Scientist: The target is PhnG, a subunit of alpha-D-ribose 1-methylphosphonate 5-triphosphate synthase from Halodesulfovibrio: MNQIPIENRQHWMSVLARTPLADIQAAWGTVSDKPEYTFLRQPETGLVMIHARTNGSGSPFSMGEMTLTRCAVTINNTVGHAYIAGRDKHHAELAAVFDGLLQDPTHNALLTETVIAPLEQKLTEQQQIKAKQVASTRVDFFTMVRGED

The starting antibody Fv is: VH: EVQLVESGPALVKPTQTLTLTCSFSGFSLSTPPVLVSWIRQPPGKALEWLALILILTKKDYITYSSSLKTRLTISKDTSKSQVVLTMTNMDPVDTATYYCARSEVSHSPSDHGPQLWGRGTLVTVSS VL: QPVLTQPPSASGTPGQRVTISCSGSSSNFAKLYVSWYQQVPGTAPKLLIYGNNKRASGVPDRFSGSKSATSASLAISGLQSEDEADYYCAARDSSNSSGWVFGGGTKLTVL

Structure prediction before any mutation:
């Protein structure tokens, strides 16, 4: 949209979804002139079925369920969306607001430098710390947790 | 005190390239973010926005008036605390007072717009 | 891209309340934020109102702004002789260019 590639939007939506709420709240706290927005979709939590295929080619089957919270806001003349694993309505709301702001080219440039890039760097550093801890102890099997933990 | 001063030639001949400089005092272009616009006003006529530069740490954001973008270039010189506008192929209809202005940088859609203005510099395009 | 239309002139007497309108031709005007500028002849414009209804620093509270889906208004209460000036509305074009658009201006005369 507006010369912003779809891969860039997928990227910042992923960063916002993976970032802990506390870090998103801190980033929101740096926004000095809070934007006005309206809900197109109130934050709502639902269950999503997780599907897989046996050997990639078999019939689809349900591996389980996960909790997903969705939100959509209208901000300026755009719609911001968020899809957050779990039940955190405030996380979904803030992520949707940031998604809406990031779709304007001028705000995108500012917010990428002041919000998205720092959040991504923190995620990368946290993942590198966890990878070193796993390598030093033992590799544990990683499983997806259904619903609220 | 934060001040902006425009400088450049008072007279330009048709087809020549205009170069205008916006000089800043009271703040630094090396301390991002900084948002600067150029606006012009023909004598007795309305204001017309030309271009902006949002100076950031990693990559600046620049945009131009869609009707004039092929003729405009905006750049910065942080060592001189200057923002520079060039406009190619000048024509008598481009005669105007040219302003630079700084905007307060906001994360909100309710942007202030050009806020702190220079005094303006009159550029006349005539043979 | 929005076109902002203002009446070319307005007038009032000291102490009166005057409003200056700004209407948009674009279907997305309802979602735009309008700013208002005062320009005394021979000087640079001064920001009065931004974000439809927020006063800039140092602007007296007798200046106020409002916005509807199709128009914006600048109101000046307690009109004073020094309010004689040109007044411009402006809005940010949120399309690809993300630049500013100004109205044609309204010359306010204080009788």
């Amino acid at each position: 949209m507006n010369q912003i590639p779809i891969e860039n939007r997928q990227h910042w939506m992923s960063v916002l979804a993976r970032t802990p709420l506390a870090d998103i709240q801190a980033a929101w706290g740096t926004v000095s002139d809070k934007p006005e927005y309206t809900f197109l979709r109130q934050p709502e939590t639902g269950l999503v079925m997780i599907h897989a295929r046996t050997n990639g080619s078999g019939s689809p089957f349900s591996m389980g369920e996960m909790t997903l919270t969705r939100c959509a806001v209208t901000i300026n003349n755009t719609v911001g969306h968020a899809y957050i694993a779990g039940r955190d309505k405030h996380h979904a709301e803030l992520a949707a607001v940031f998604d809406g702001l990031l779709q304007d080219p001028t705000h995108n440039a500012l917010l990428t430098e002041t919000v998205i890039a720092p959040l991504e760097q923190k995620l990368t550093e946290q993942q590198q710390i966890k990878a070193k801890q796993v390598a030093s102890t033992r590799v544990d099997f990683f499983t997806m947790v259904r619903g609220e933990d | 005190e934060v001040q902006l001063v425009e400088s450049g030639p008072a007279l330009v001949k048709p087809t020549q390239t205009l170069t205008l400089t916006c000089s800043f005092s009271g703040f630094s272009l090396s301390t991002p973010p900084v948002l600067v616009s150029w606006i012009r006003q023909p004598p007795g006529k309305a204001l017309e926005w030309l271009a902006l530069i949002l100076i950031l740490t990693k990559k600046d954001y620049i945009t131009y008036s869609s009707s004039l973008k092929t003729r405009l270039t905006i750049s910065k010189d942080t060592s001189k605390s200057q923002v520079v506008l060039t406009m190619t192929n000048m024509d008598p209809v481009d005669t105007a007072t040219y302003y630079c202005a700084r905007s307060e940088v906001s994360h909100s859609p309710s942007d202030h717009g050009p806020q702190l203005w220079g005094r303006g510099t009159l550029v006349t395009v005539s043979s | 891209q929005p076109v902002l239309t203002q009446p070319p002139s307005a007038s009032g007497t000291p102490g009166q309340r005057v409003t200056i309108s700004c209407s948009g031709s674009s279907s997305n005007f309802a979602k735009l934020y309008v700013s208002w500028y005062q320009q005394v002849p021979g000087t640079a414009p001064k920001l009065l109102i931004y974000g439809n209804n927020k006063r800039a620093s140092g602007v007296p509270d007798r200046f106020s702004g409002s916005k509807s889906a199709t128009s914006a208004s600048l109101a000046i209460s307690g009109l004073q002789s020094e309010d004689e000036a040109d007044y411009y509305c402006a809005a940010r074009d949120s399309s690809n260019s993300s630049g500013w658009v100004f109205g044609g201006g309204t010359k306010l005369t204080v009788l």

Where does it sit?

Colleague: Across the target's helical stretch from Pro105 to Glu113, and the loops around Asp33 and Asn76. Every structure and outcome here is computed, not measured. H: and L: mark the antibody's heavy and light chains, each numbered sequentially; unprefixed residues are the target's.

Scientist: Is a variant with arginine in place of H:Leu56, asparagine in place of H:Tyr61 and methionine in place of H:Pro109 likely to hurt the interaction?

Colleague: Yes, it likely hurts badly. In CDR-H2, H:Leu56 lies against Ala109, Leu110 and Glu113, and H:Tyr61 against Pro105, Thr106 and Ala109. In CDR-H3, H:Pro109 meets Pro35, Asn76 and Leu101. With these largely nonpolar contacts disturbed together, no reliable placement emerges.

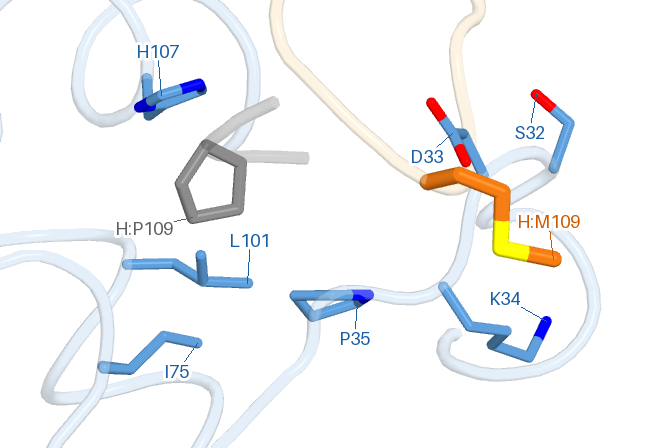
Methionine in place of H:Pro109, overlaid on the earlier pose near Pro35 and Leu101, with old side chains gray, new ones orange and target residues blue. Here and below, any dashes link polar atoms that lie close in one sampled model; the discussion ignores those that don't recur across predictions.

Scientist: Do glutamate in place of H:Leu56 and histidine in place of L:Asn96 make a weaker binder?

Colleague: Yes, a much weaker one is predicted, with no trustworthy pose. L:Asn96 has no stable contact to lose, so I suspect the glutamate, which brings negative charge beside Leu110 and Glu113.

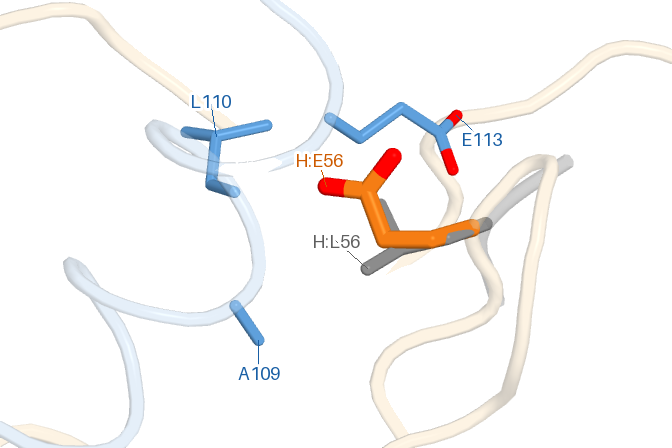
Glutamate in place of H:Leu56, overlaid on the earlier pose beside Ala109, Leu110 and Glu113.

Scientist: Do arginines in place of H:Tyr61 and H:Ser108, phenylalanine in place of L:Tyr33 and tyrosine in place of L:Ser95 impair binding?

Colleague: Yes, predicted binding is severely impaired, and the docking is uncertain. The tyrosine's helix contacts and H:Ser108's hydrogen bonds to Asp33 and His107 are at stake; the light-chain residues contribute little direct contact.

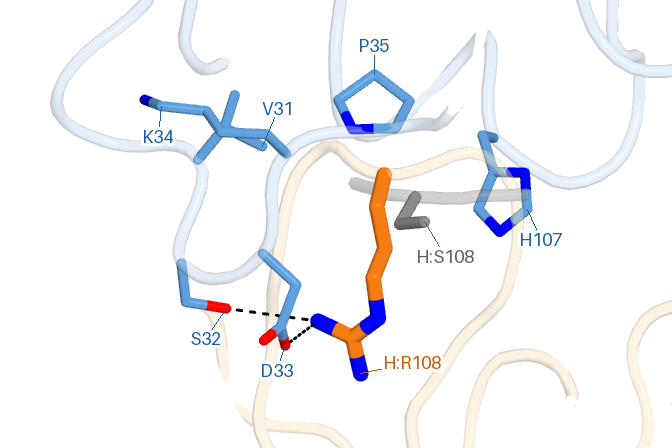
Arginine in place of H:Ser108, near Asp33, Pro35 and His107.

Scientist: Before I order alanine in place of H:His107 and glycine in place of L:Lys31, do they hurt binding?

Colleague: No, they are predicted to help. The histidine touches Val31, Leu110 and Leu111 and hydrogen-bonds to Thr114; alanine keeps only Leu111. Glycine just grazes Asn76 and Asn77, where the lysine rested, while L:Asn28 gains a backbone hydrogen bond to Asn77. Less bulk may let the loops settle. This becomes the working design.

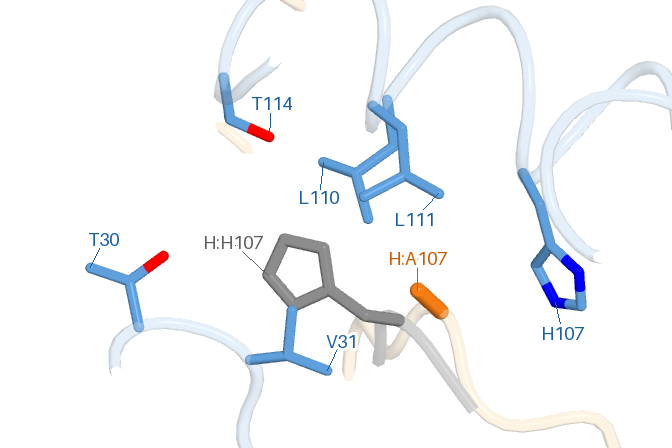
Alanine in place of H:His107, near Val31, Leu111 and Thr114.

Scientist: Do alanine in place of H:Val105, proline in place of H:Ser106 and phenylalanine in place of L:Tyr33 improve recognition?

Colleague: No, modelled recognition worsens. The valine's contact with Leu110 disappears and the antibody docks differently, with proline on Ala109 and phenylalanine on Glu120. The smaller, stiffer CDR-H3 residues may fit the original site less well.

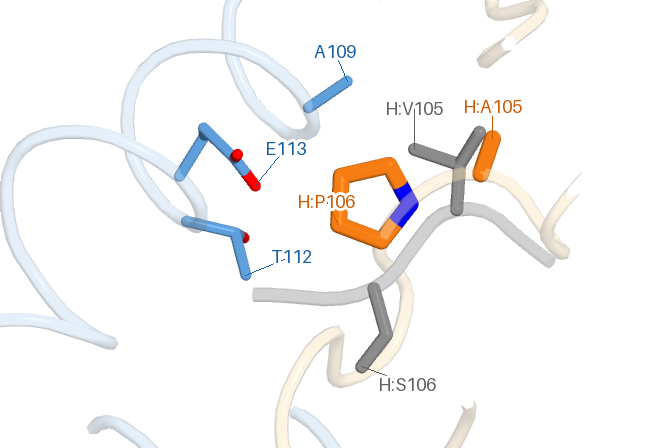
Proline in place of H:Ser106 and alanine in place of H:Val105, with the designs superimposed near Ala109, Thr112 and Glu113.

Scientist: Are methionine in place of H:Leu54, lysine in place of H:Leu56, alanine in place of H:Thr57 and arginine in place of H:Lys58 likely to hurt?

Colleague: Yes, probably a great deal; no dependable pose remains. The leucines cover Leu110, and the other two hydrogen-bond to Glu113. Alanine lacks threonine's hydroxyl, and positive charge near Glu113 apparently cannot compensate.

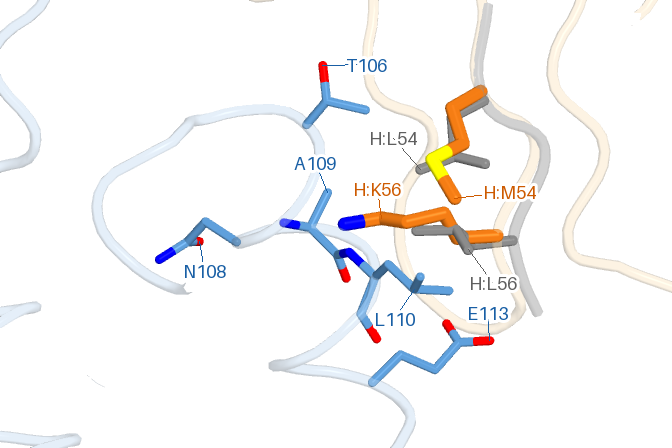
Lysine in place of H:Leu56 and methionine in place of H:Leu54, overlaid on the earlier pose near Leu110 and Glu113.

Scientist: Do serine in place of H:Lys59, proline in place of H:Glu104, isoleucine in place of H:His112 and leucine in place of L:Ser95 make a weaker binder?

Colleague: Not weaker; stronger, by the prediction. Position H:59 only brushes Glu113 either way, and the others make no lasting contact. L:Ser98 gains Pro105 while H:Leu54 eases off Leu110, which hardly explains the gain. All four enter the working design.

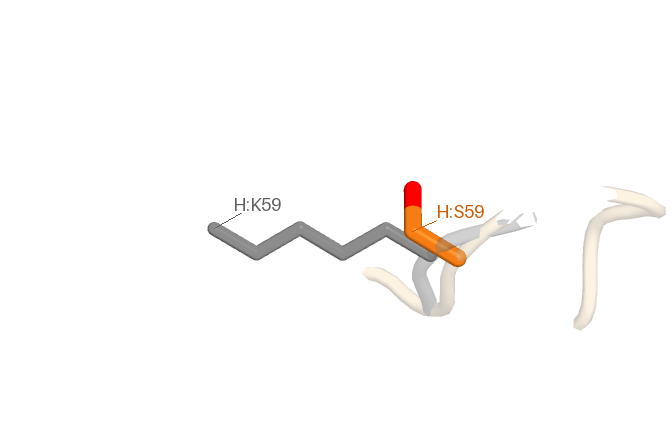
Serine in place of H:Lys59, with no target residue near enough to draw.

Scientist: Do tyrosine in place of L:Gly31 and phenylalanine in place of L:Tyr33 impair binding?

Colleague: Yes, in the model. Both CDR-L1 positions go from glancing contact to resting on Asn76, and the tyrosine also on Asn77, but L:Asn28 loses its bond to Asn77. Bulk may displace the loop.

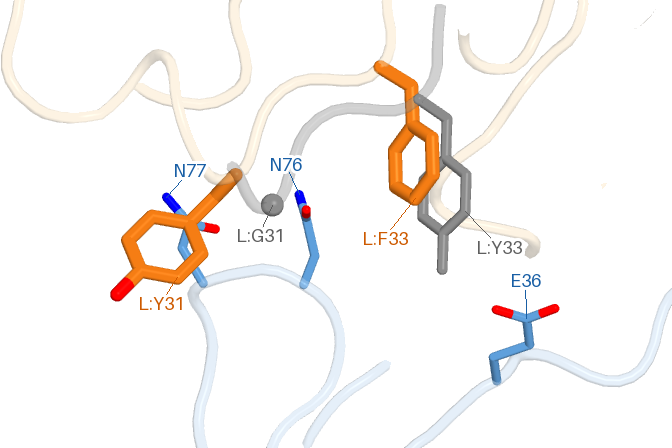
Tyrosine in place of L:Gly31 and phenylalanine in place of L:Tyr33, near Glu36, Asn76 and Asn77.

Scientist: Before I order tyrosines in place of H:Leu54 and L:Gly31, proline in place of H:Ser59 and isoleucine in place of L:Leu32, do they hurt?

Colleague: Yes, expected binding suffers greatly, and no convincing complex forms. All four original residues only skim the target, so crowding or altered loop shape seems likelier than lost contacts.

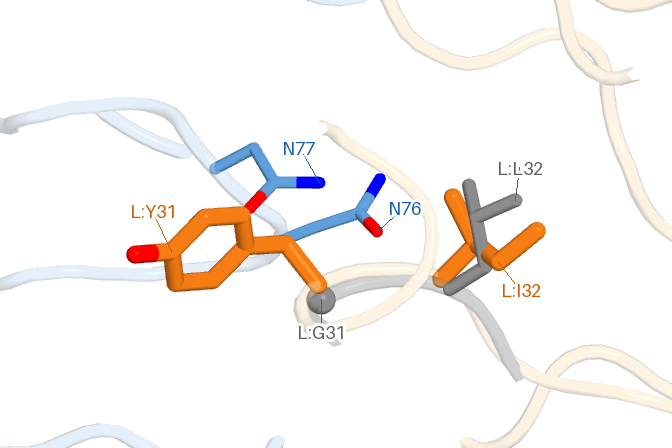
Tyrosine in place of L:Gly31 and isoleucine in place of L:Leu32, overlaid on the earlier pose beside Asn76 and Asn77.

Scientist: Do lysine in place of H:Ser108, serine in place of H:Asp111 and valine in place of H:Gly113 improve recognition?

Colleague: Yes, predicted recognition improves greatly. Where H:Ser108 touched Asp33 and bonded to His107, lysine stretches along Asp33, Lys34 and Pro35 and forms a salt bridge with Glu36. H:Ser111 hydrogen-bonds to Asp33, where the aspartate bonded to His107; valine makes no steady contact. Adding positive charge and removing negative plausibly suits this acidic loop, though arginine at H:108 fared poorly in different company. The working design takes all three.

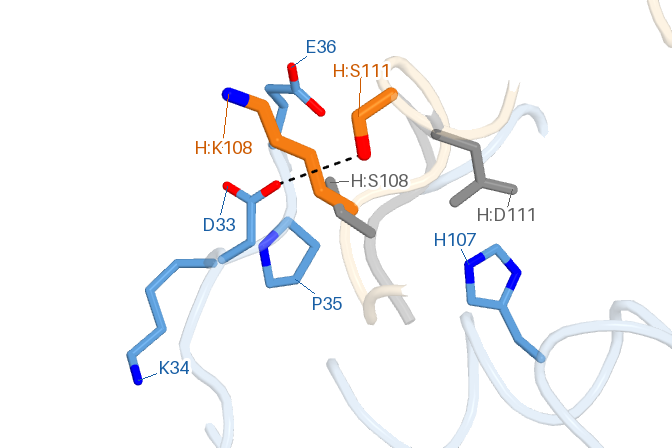
Lysine in place of H:Ser108 and serine in place of H:Asp111, near Asp33, Glu36 and His107.

Scientist: Are asparagine in place of H:Leu54 and aspartate in place of H:Ser110 likely to hurt?

Colleague: Yes, likely severely, leaving no credible pose. H:Ser110 hydrogen-bonds to Glu36, which aspartate would probably repel. The leucine only skirts the helix but may support CDR-H2.

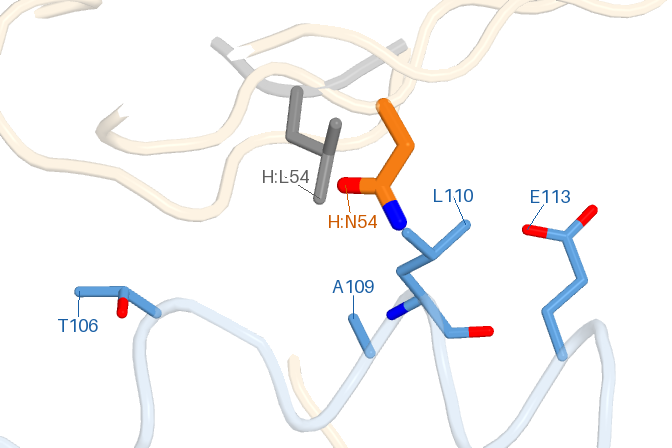
Asparagine in place of H:Leu54, near Thr106, Ala109 and Leu110.

Scientist: Do glutamine in place of H:Pro109 and threonine in place of L:Gly31 make a weaker binder?

Colleague: Yes, much weaker, as computed. Proline nestles among Pro35, Asn76, Leu101 and His107; glutamine reaches only Ser32. Threonine gains hydrogen bonds to Asn77, but the antibody shifts, and H:Leu56 leaves Leu110. The proline ring may anchor the pose.

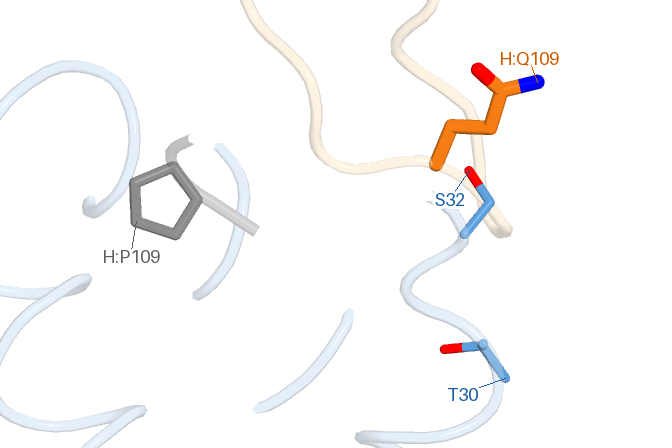
Glutamine in place of H:Pro109, with the designs superimposed near Thr30 and Ser32.

Scientist: Do arginine in place of H:Tyr61 and leucine in place of L:Asn28 impair binding?

Colleague: Yes, modelled binding is impaired. Leucine keeps the backbone bond to Asn77. Arginine retains Pro105 and Ala109 but misses Thr106, and L:Arg92 trades its Thr106 hydrogen bond for a salt bridge with Asp104. Coverage of Thr106 may matter.

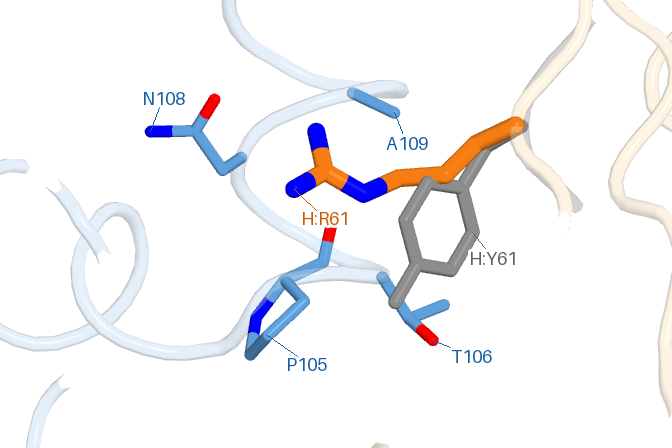
Arginine in place of H:Tyr61, near Pro105, Thr106 and Ala109.

Scientist: Before I order asparagine in place of H:Leu54, phenylalanine in place of H:Tyr61 and alanine in place of L:Gly31, do they hurt?

Colleague: Yes, predicted binding suffers heavily, with no settled pose. Only the tyrosine has firm contacts, and phenylalanine preserves its ring. Asparagine at H:54 featured in an earlier collapse, so it is suspect, though untested alone.

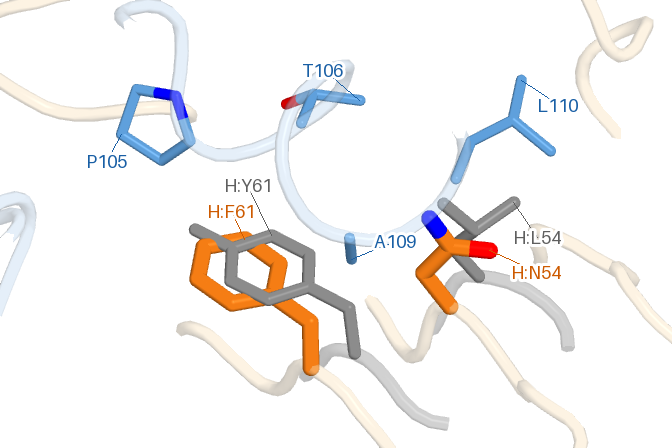
Phenylalanine in place of H:Tyr61 and asparagine in place of H:Leu54, near Pro105, Thr106 and Leu110.

Scientist: Do serine in place of H:Lys108, arginines in place of H:Pro109 and L:Leu95, and glycine in place of L:Ser94 improve recognition?

Colleague: No, computed recognition worsens sharply. The Glu36 salt bridge goes, as does L:Ser94's hydrogen bond to Asp104. L:Leu95 by now rests on Asn77, Thr78, Gln103 and Asp104, contacts that arginine gives up. H:Arg109's new bonds to Asn76 and Thr78 apparently cannot compensate.

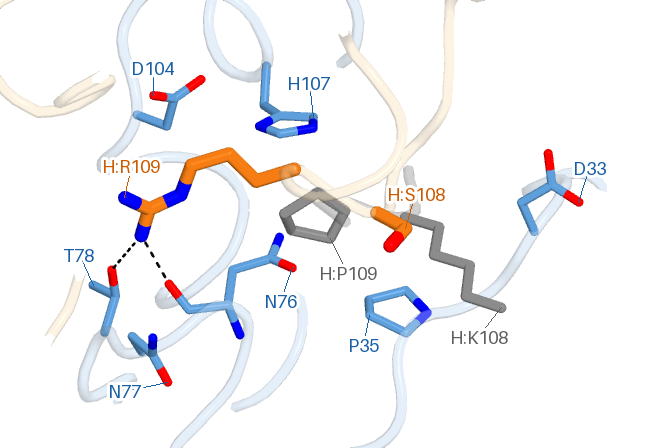
Arginine in place of H:Pro109 and serine in place of H:Lys108, near Asp33, Asn76 and Thr78.

Scientist: Are isoleucine in place of H:Tyr61 and aspartate in place of H:Ser110 likely to hurt?

Colleague: Yes, likely by a lot. The antibody adopts another pose, with isoleucine on Leu110, away from the tyrosine's patch. The serine's bond to Glu36 is gone, again consistent with repulsion.

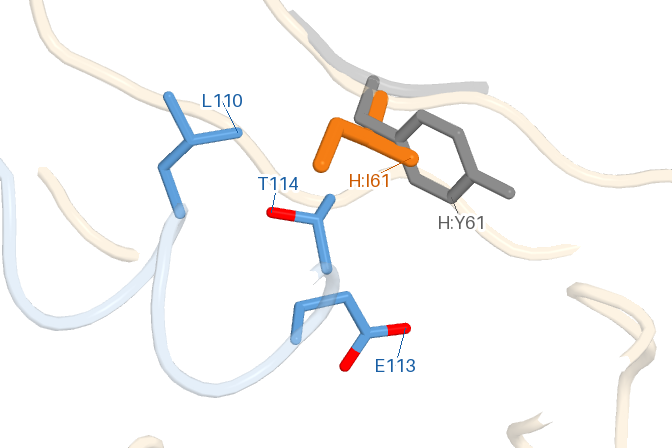
Isoleucine in place of H:Tyr61, with the designs superimposed near Leu110, Glu113 and Thr114.

Scientist: Do tyrosine in place of H:Leu56, asparagine in place of H:Lys108, valine in place of L:Gly31 and glycine in place of L:Ser94 make a weaker binder?

Colleague: Yes, a far weaker one is predicted. Tyrosine keeps Ala109 and Leu110 but loses Glu113. Asparagine hydrogen-bonds to Asp33 and Lys34 but forfeits the Glu36 salt bridge. Valine adds contact with Thr74 and Asn77, while glycine drops Asp104. The losses seem to outweigh the additions.

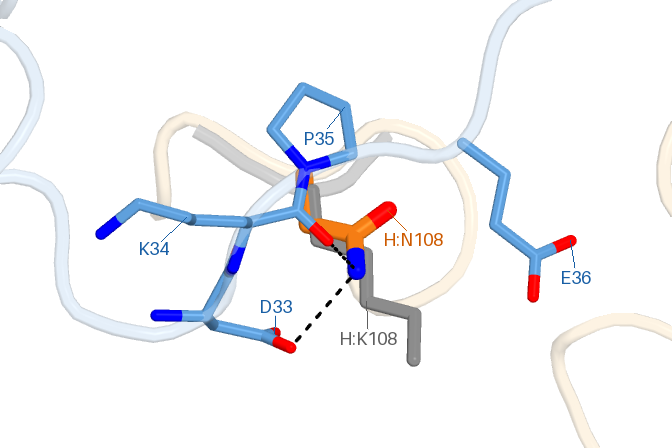
Asparagine in place of H:Lys108, beside Asp33, Lys34, Pro35 and Glu36.

Scientist: Which design comes out best?

Colleague: The working design that gained H:Lys108, H:Ser111 and H:Val113. It has a confidently modelled interface and far better predicted binding than the start: VH: EVQLVESGPALVKPTQTLTLTCSFSGFSLSTPPVLVSWIRQPPGKALEWLALILILTKSDYITYSSSLKTRLTISKDTSKSQVVLTMTNMDPVDTATYYCARSPVSAKPSSIVPQLWGRGTLVTVSS VL: QPVLTQPPSASGTPGQRVTISCSGSSSNFAGLYVSWYQQVPGTAPKLLIYGNNKRASGVPDRFSGSKSATSASLAISGLQSEDEADYYCAARDSLNSSGWVFGGGTKLTVL

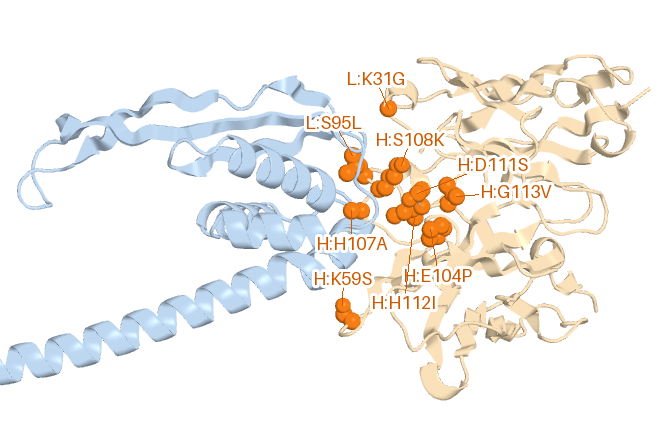
The final complex, with the target pale blue, the antibody pale orange and side chains differing from the start as orange spheres.

Scientist: So what does this target want?

Colleague: The predictions favor nonpolar cover on the helix: leucine at H:56, tyrosine at H:61 and valine at H:105, with CDR-H2 backbone bonds to Glu113. They favor proline at H:109 against Pro35 and Leu101, and lysine at H:108 with serines at H:110 and H:111 for the acidic Asp33 and Glu36. In the light chain, they favor glycine at L:31 near Asn77, serine at L:94 for Asp104 and leucine at L:95.

They argue against charge at H:56, aspartate at H:110, larger residues at L:31, and replacing H:Leu54, H:Tyr61 or H:Pro109. Every variant combines mutations, so each individual preference remains an inference.